The target is the ribonuclease P protein component from Alloalcanivorax.

Target sequence: MVHRSALPDSPSLSFTRDQRLLGGDQFRAVFDAPDFRVSDRYILILARRNNLPQARLGLVVGRRRARRAVDRGAIKRRAREQFRLRQHALAGLDLIVLLRAPCPPDGGRSATPLLASLLDKLLAKRQQD

Starting minibinder, 63 residues: DEDEEEEFRESLDLAKFALEYIADYEKDPDPDEEDREIYKALVSYVRSFLRRYLGLDADEEEQ

Computed backbone of the complex, before any changes:
Amino acid sequence: MVHRSALPDSPSLSFTRDQRLLGGDQFRAVFDAPDFRVSDRYILILARRNNLPQARLGLVVGRRRARRAVDRGAIKRRAREQFRLRQHALAGLDLIVLLRAPCPPDGGRSATPLLASLLDKLLAKRQQD
Amino acid sequence: DEDEEEEFRESLDLAKFALEYIADYEKDPDPDEEDREIYKALVSYVRSFLRRYLGLDADEEEQ
């Protein structure tokens, strides 16, 4: 077994590089031409096929939808958790999860079932494709 | 047709969100890198939406 020493990551945290949308072009591609769209009053999820063996996630939480940084962070953590639970089923998709209406400042608790429901709906639409 | 109207309305709703995000981003004195990349994508999205709305979408992608 050949062990290849890992290169150190950049000085910033990039541990999510394989699973995160990183560039504006990647975000733009999903915004401009999504292959799938699911939404409710609070959350919009857009998805586009990426021809990669993994799924990637971009998180857009506007300041007007969650004023405190702790509240935005909590929603992002919940979205990342729900994405990771489904990451193999989501493989081949670039996703943007976008909070488009204010949620209660409850550590993301009210957002979790919405995220789960929408991601499951997205997977159902993909399977019918 | 109904599919085209729904797609336009959803595009319009996203464009409205994008304009709010852009305005808030421009007021932030120290945005992080992810916010900057989202900002660039949303500016591009609004430009593309307006070109489509105004019938100018024959142009190439912005790059």

Every structure and every effect on binding described here is computed by a prediction model; none has been confirmed by experiment.

## Mutant 1: L14W and Y21S

Both mutations fall on the binder's first helix. L14 packs against the target's F31, while Y21 lies against V60 and G62. L14W enlarges a greasy side chain; Y21S replaces an aromatic ring with a small polar group.

The pair is predicted to diminish binding sharply, so the working design is unchanged. The complex is no longer placed with any confidence, so the new contacts can't be read. One plausible reason is that serine is too small and polar to replace tyrosine's packing, but the bulkier tryptophan may be equally at fault.

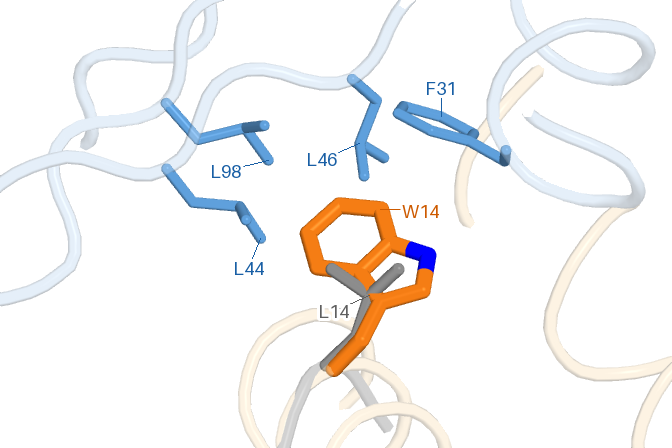
Close-up of L14W, with the old side chain in gray, the new one in orange and target residues in blue, including F31, L46 and L98. In every panel, a dashed line is a polar contact in that particular model; a bond that most other predictions lack is treated as absent in the text.

## Mutant 2: L14G and E62D

L14 is mutated again, this time to glycine, which removes the side chain that meets the target's F31. E62D shortens an acid in the binder's C-terminal loop, where E62 has no lasting contact with the target.

Binding is again predicted to diminish sharply, and the starting sequence remains the working design. No reliable placement emerges here either. Since E62 touches nothing, the likelier cause is the loss of leucine's hydrophobic bulk, though the two mutations were not separated.

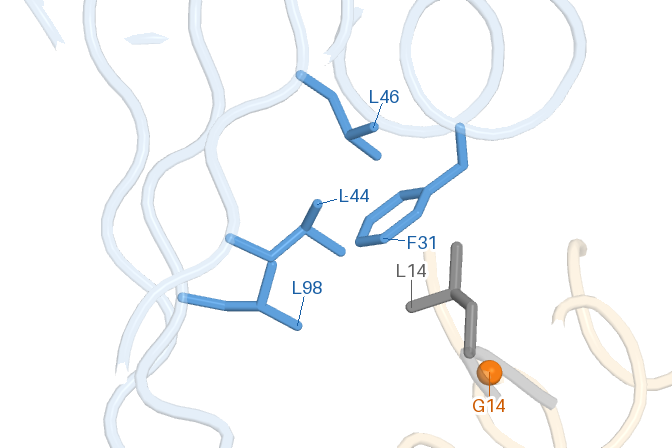
Close-up of L14G, with the target's F31, L44, L46 and L98.

## Mutant 3: E10Y and F17L

On helix 1, E10 packs on the target's R37 and forms a salt bridge with it. F17 packs on V60, L98 and R100. E10Y trades charge for an aromatic ring, and F17L trades a ring for a smaller aliphatic chain.

Binding is predicted to stay about the same, and neither mutation is kept. Y10 now packs on the target's R37 and L46, while L17 retains only R100. The binder's E7 picks up a salt bridge with R37, but E34 loses its own with K76. Perhaps gains near position 10 offset losses at position 17; the contacts alone can't settle it.

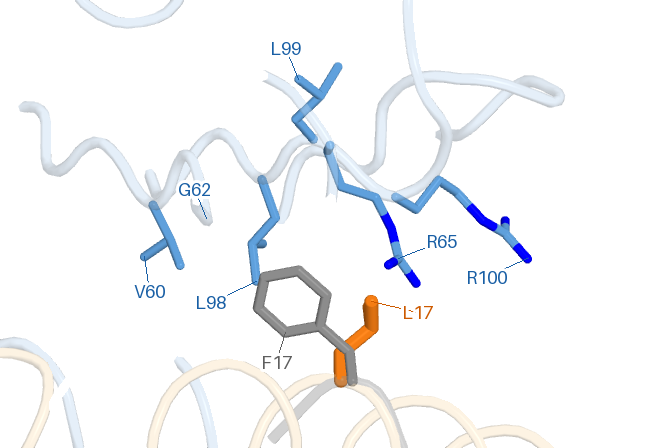
Close-up of F17L, with target residues including V60, L98 and R100.

## Mutant 4: E10D and A41S

E10 is mutated once more, now to a shorter acid. A41, on helix 2, nestles among the target's G24, F27, R28 and F31, and A41S adds a hydroxyl there.

This mutant is predicted to diminish binding, and the working design stands. Yet the listed contacts are all preserved, including the salt bridge from D10 to R37. They don't explain the drop. A polar hydroxyl may be unwelcome in A41's snug, partly greasy site, but E10D could also contribute.

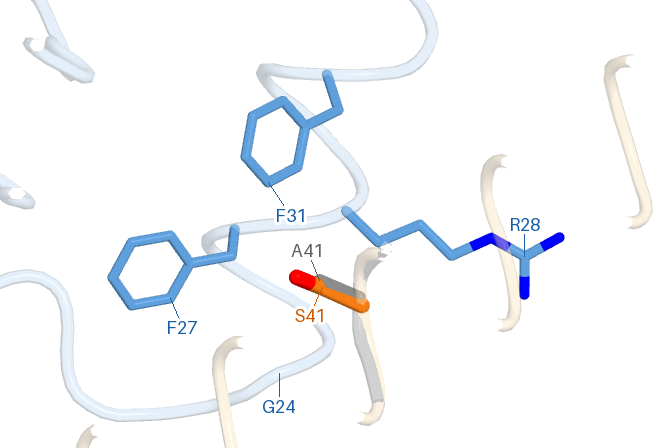
Close-up of A41S, with the target's G24, F27, R28 and F31.

## Mutant 5: L42V and Q63N

L42, on helix 2, packs on the target's F31. L42V trims it by one carbon. Q63N shortens the binder's last residue, which has no steady contact with the target.

Predicted binding diminishes, and both mutations are dropped. V42 still reaches F31, but the binder's F17 no longer packs on R100. With Q63 away from the interface, the smaller hydrophobic surface at position 42 is the likelier cause.

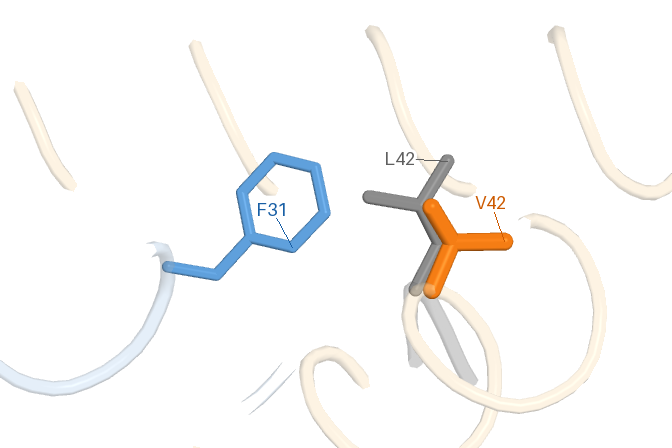
Close-up of L42V beside the target's F31.

## Mutant 6: E37Q and L42F

Position 42 now receives a larger side chain in place of the leucine that packs on the target's F31. Nearby on helix 2, E37 packs on G23 and hydrogen-bonds to the backbone of G24; E37Q removes its negative charge.

Together the mutations are predicted to boost binding, and both enter the working design. F42 packs on V60 as well as F31, and Q37 keeps both of E37's contacts. The added aromatic surface may help, but the share owed to each mutation is unknown.

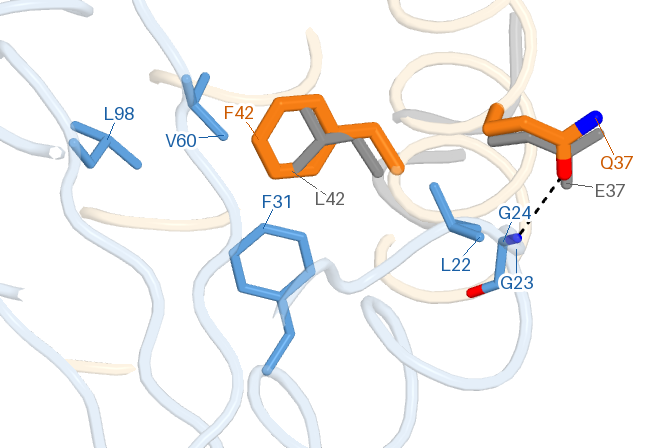
Close-up of E37Q and L42F, with target residues including G23, G24, F31 and V60.

## Mutant 7: Y21F and S48G

Y21 packs on the target's V60 in the working design. Y21F removes only its hydroxyl. S48, late in helix 2, makes marginal contact with R28 and D32, and S48G deletes its side chain.

The predicted effect is close to nil, so neither mutation is carried forward. F21 still packs on V60, whereas G48 has no steady contact. The ring seems to matter more at position 21 than the hydroxyl does.

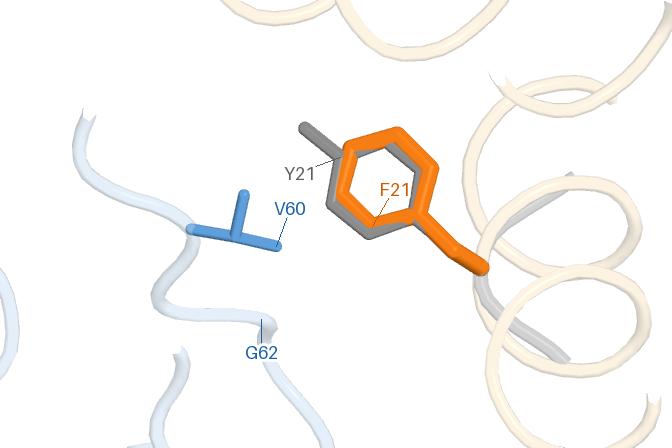
Close-up of Y21F, with the target's V60 and G62.

## Mutant 8: A58V and E60D

Both residues sit in the binder's C-terminal loop, without steady contacts to the target. A58V adds hydrophobic bulk, and E60D shortens an acid.

Binding is predicted to hold level, and the working design is retained. The new residues touch nothing either. Elsewhere, the binder's S44 loses a hydrogen bond to the target's R28, with no clear cost. Little effect is expected from positions this remote.

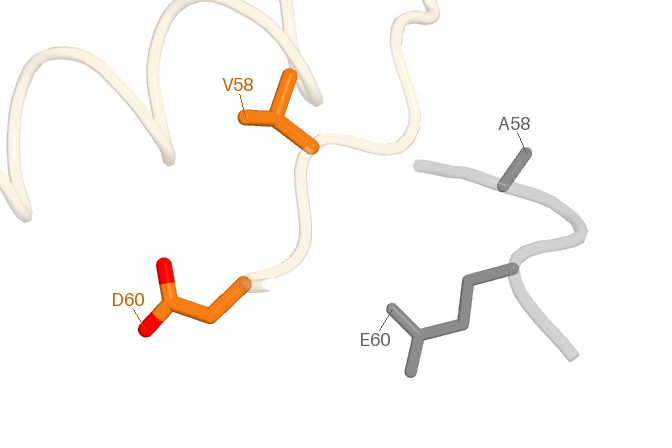
Close-up of A58V and E60D, with the old binder laid onto the new pose and no target residue near enough to be drawn.

## Mutant 9: E10G and Y21M

E10G erases the side chain that packs on and salt-bridges the target's R37. Y21M swaps the ring resting on V60 for a flexible, unbranched hydrophobic chain.

The prediction is a large loss of binding, and the mutant is set aside. G10 makes no steady contact, and M21 packs on G62 instead of V60. Losing both the side chain at position 10 and the aromatic ring at position 21 probably weakens this edge, though the damage can't be divided between them.

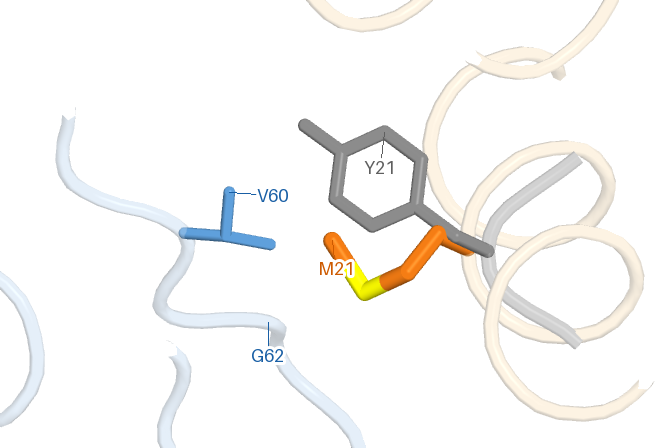
Close-up of Y21M, with the target's V60 and G62.

## Mutant 10: E10Y and I38V

E10Y returns, now without F17L. The E10 it replaces packs on and salt-bridges the target's R37. I38, on helix 2, packs on F27 and V60, and I38V makes it slightly smaller.

This combination is predicted to boost binding, and both mutations join the working design. Y10 packs on the target's P34, R37 and L46, and its side chain hydrogen-bonds to the backbone of F31. V38 keeps both of isoleucine's contacts. Elsewhere, the binder's E20 gains a salt bridge with R64, D32 gains one with K76, and K27's backbone bonds to R63; A41 loses F27. Tyrosine's mix of ring and hydroxyl plausibly suits this site, but I38V may share the credit.

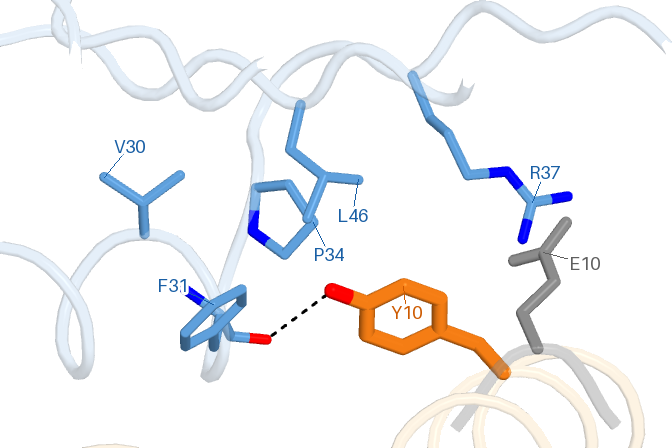
Close-up of E10Y, with target residues including F31, P34, R37 and L46.

## Mutant 11: E20L and V38D

E20 packs on the target's R64 and forms salt bridges with R64 and R65. E20L removes that charge. V38D places an acid where valine packs on F27 and V60.

Binding is predicted to diminish severely, and the working design is kept. The binder has no dependable placement, so new contacts go unread. A charged group facing the hydrophobic F27 and V60 is a likely problem; the lost acid at position 20 may add to it.

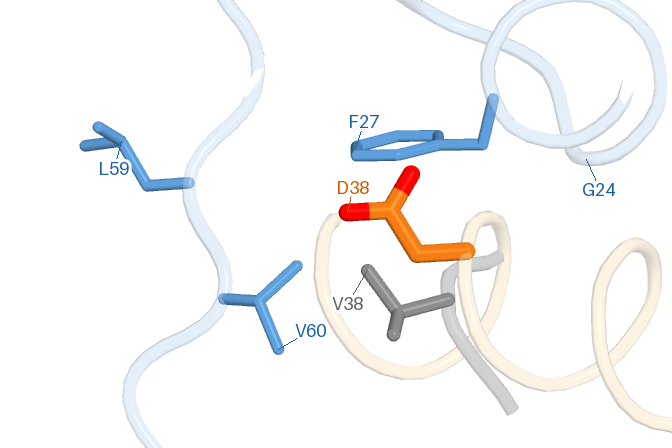
Close-up of V38D, laid onto the earlier design's pose, with the target's G24, F27, L59 and V60.

## Mutant 12: E2D and Y21F

Y21 now packs on the target's V60 and G62, and Y21F again removes the hydroxyl. E2D shortens an acid near the start of helix 1 that has no steady contact.

Predicted binding barely moves, and neither mutation is adopted. F21 keeps both target contacts, and the binder's A41 regains F27. The preserved ring is the simplest explanation for the even result.

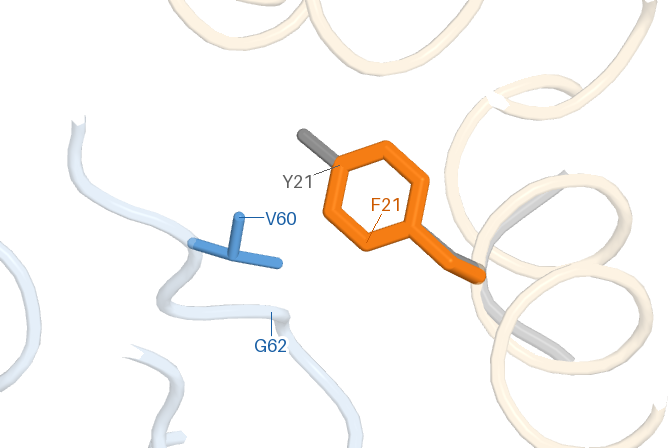
Close-up of Y21F, with the target's V60 and G62.

## Mutant 13: Y21F and E62D

Y21F, at the residue packed on the target's V60 and G62, is now paired with E62D in the contact-free C-terminal loop.

The model expects essentially equal binding, so the working design persists. F21 holds V60 and G62, and D62 touches nothing. The binder's A41 gains F27, while K27's backbone loses its bond to R63. Again, the aromatic packing appears sufficient without the hydroxyl.

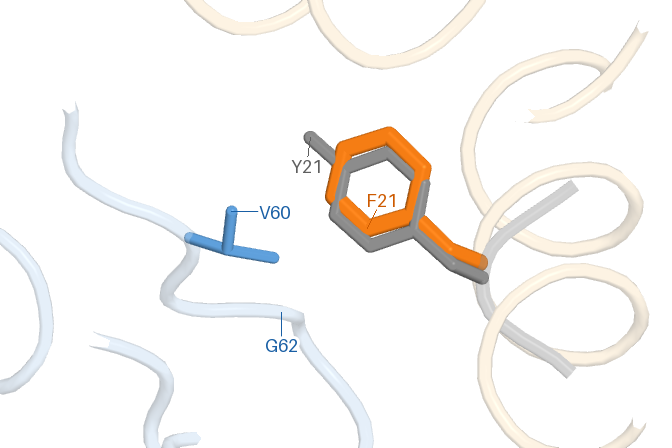
Close-up of Y21F, with the target's V60 and G62 alongside.

## Mutant 14: Y10L and Y45H

Y10 packs on the target's P34, R37 and L46 and hydrogen-bonds to the backbone of F31. Y10L keeps a hydrophobic chain but loses the ring and hydroxyl. On helix 2, Y45 packs on R28 and F31, and Y45H substitutes a smaller, more polar ring.

The mutant is predicted to diminish binding, and neither mutation is kept. L10 retains its packing but not the hydrogen bond. H45 gives up its packing for a hydrogen bond to D32. The binder's S44 also loses its hydrogen bonds to R28, and K27 loses R63, despite new packing by L14 on L46 and A41 on F27. Reduced aromatic packing and lost polar contacts are a reasonable joint explanation.

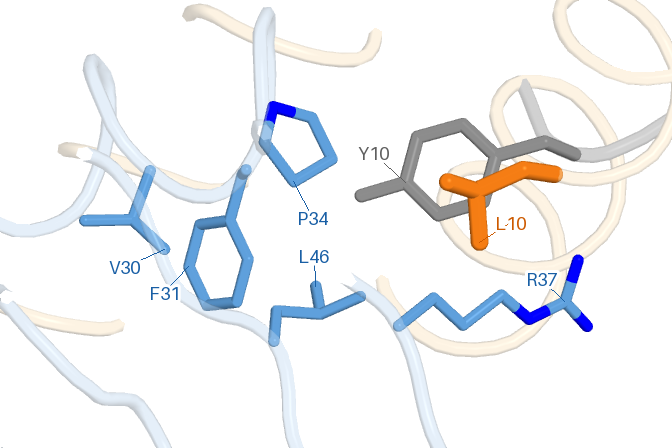
Close-up of Y10L, with target residues including F31, P34, R37 and L46.

## Mutant 15: Y21F and E61D

Y21F once more alters the residue against the target's V60 and G62. Its partner, E61D, shortens another loop acid with no steady contact.

No real change in binding is predicted, and the working design carries on. F21 packs as Y21 did, and D61 remains uninvolved. A41 gains F27 and K27's backbone loses R63, a trade that appears to cost little.

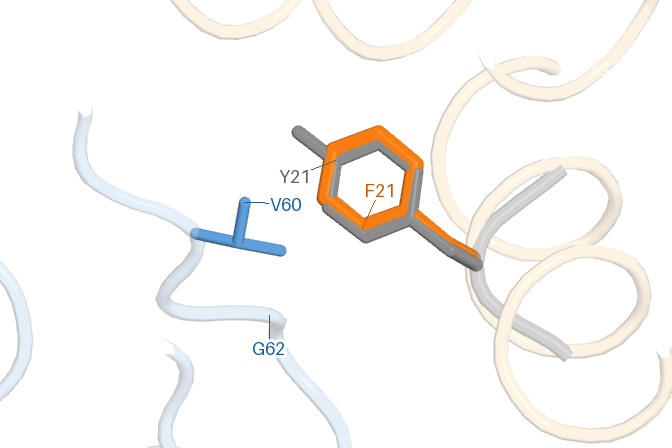
Close-up of Y21F against the target's V60 and G62.

## Mutant 16: E20S and S48G

E20 packs on the target's R64 and salt-bridges R64 and R65. E20S replaces the acid with a small, neutral side chain. S48 now hydrogen-bonds to R28, a link S48G removes.

Binding is predicted to remain about level, and both mutations are left out. S20 hydrogen-bonds to R65, G48 only grazes R28, and A41 gains F27. The remaining polar contact may partly make up for the lost charge.

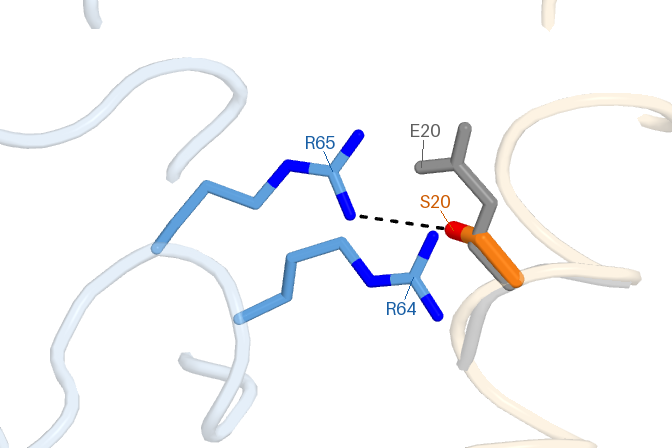
Close-up of E20S, with the target's R64 and R65.

## Mutant 17: K27F and Y45K

K27, at the end of helix 1, bonds to the target's R63 through its backbone. K27F changes the side chain. Y45K replaces the ring that packs on R28 and F31 with a long, positively charged chain.

Predicted binding diminishes, and the working design is unaltered. F27 keeps the backbone bond. K45 forms a salt bridge with D32 but no longer packs on R28 or F31. That charge pair may not repay the lost aromatic packing, although K27F could play a part.

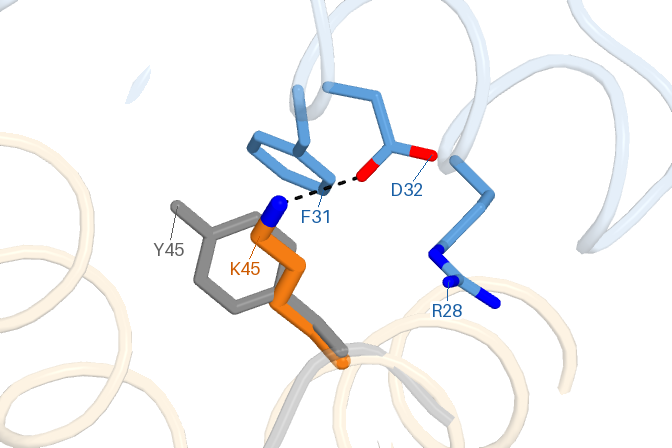
Close-up of Y45K, with the target's R28, F31 and D32.

## Mutant 18: Y21F and S48G

This mutant combines the loss of Y21's hydroxyl, beside the target's V60 and G62, with the loss of S48's side chain and its hydrogen bond to R28.

The predicted strength is nearly the same, and neither mutation is accepted. F21 packs on V60 but not G62, and G48 merely brushes R28. A41 gains F27, Y45 gains D32, and K27's backbone loses R63. The retained ring and the small gains may balance the losses.

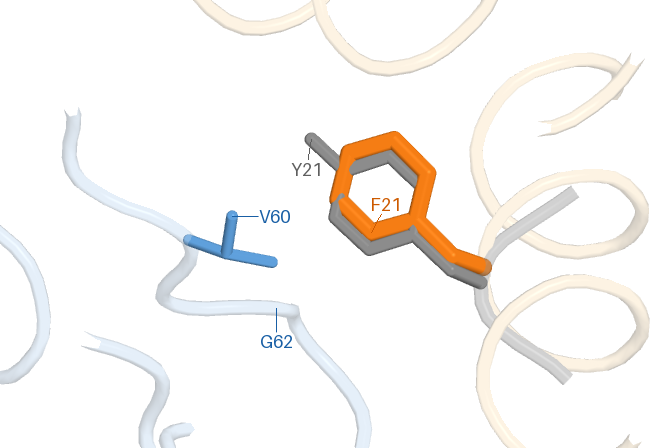
Close-up of Y21F, with V60 and G62 of the target.

## The final design

The best design is the one reached with E10Y and I38V on top of E37Q and L42F. It is predicted to bind far better than the starting minibinder.

Final sequence: DEDEEEEFRYSLDLAKFALEYIADYEKDPDPDEEDRQVYKAFVSYVRSFLRRYLGLDADEEEQ

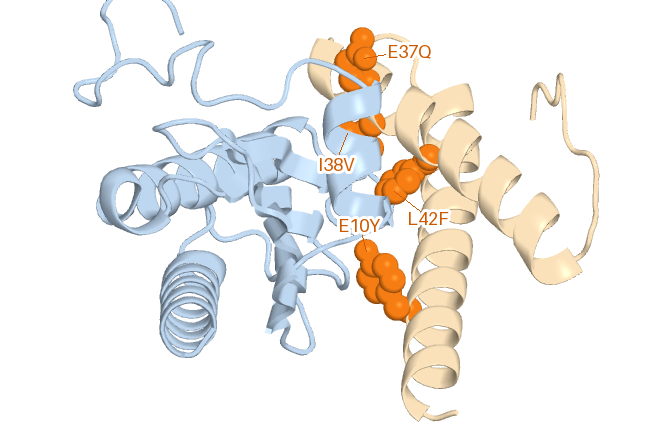
The whole final complex, with the target in pale blue, the binder in pale orange and the side chains that differ from the start as orange spheres.

## What this target wants from a binder

The predictions favor a hydrophobic, partly aromatic core facing the target's F27, F31 and V60. Position 42 is the clearest example: phenylalanine appears in a better mutant and valine in a worse one, each with a partner mutation. Position 38 tolerates valine, while the mutant carrying aspartate there fails badly. Leucine remains the safest choice at position 14, since both mutants that changed it lose heavily.

At position 21, keep an aromatic ring. Phenylalanine is repeatedly about equal to tyrosine, while the mutants with serine or methionine fare far worse. Tyrosine also looks best at position 45, though both replacements there came with other changes.

Position 10 favors tyrosine, which can pack near P34, R37 and L46 and hydrogen-bond to the backbone of F31. Its benefit is not guaranteed, because E10Y with F17L brings no gain. Glycine is best avoided there.

Around the rim, acids suit the target's R63, R64, R65 and K76 by charge, but not every salt bridge is essential: E20S with S48G is predicted to cost little. Glutamine works at position 37, where it keeps the bond to G24's backbone. Position 48 is forgiving, and the C-terminal loop offers little leverage. Above all, avoid putting charge into the greasy core or stripping away the side chains that fill it.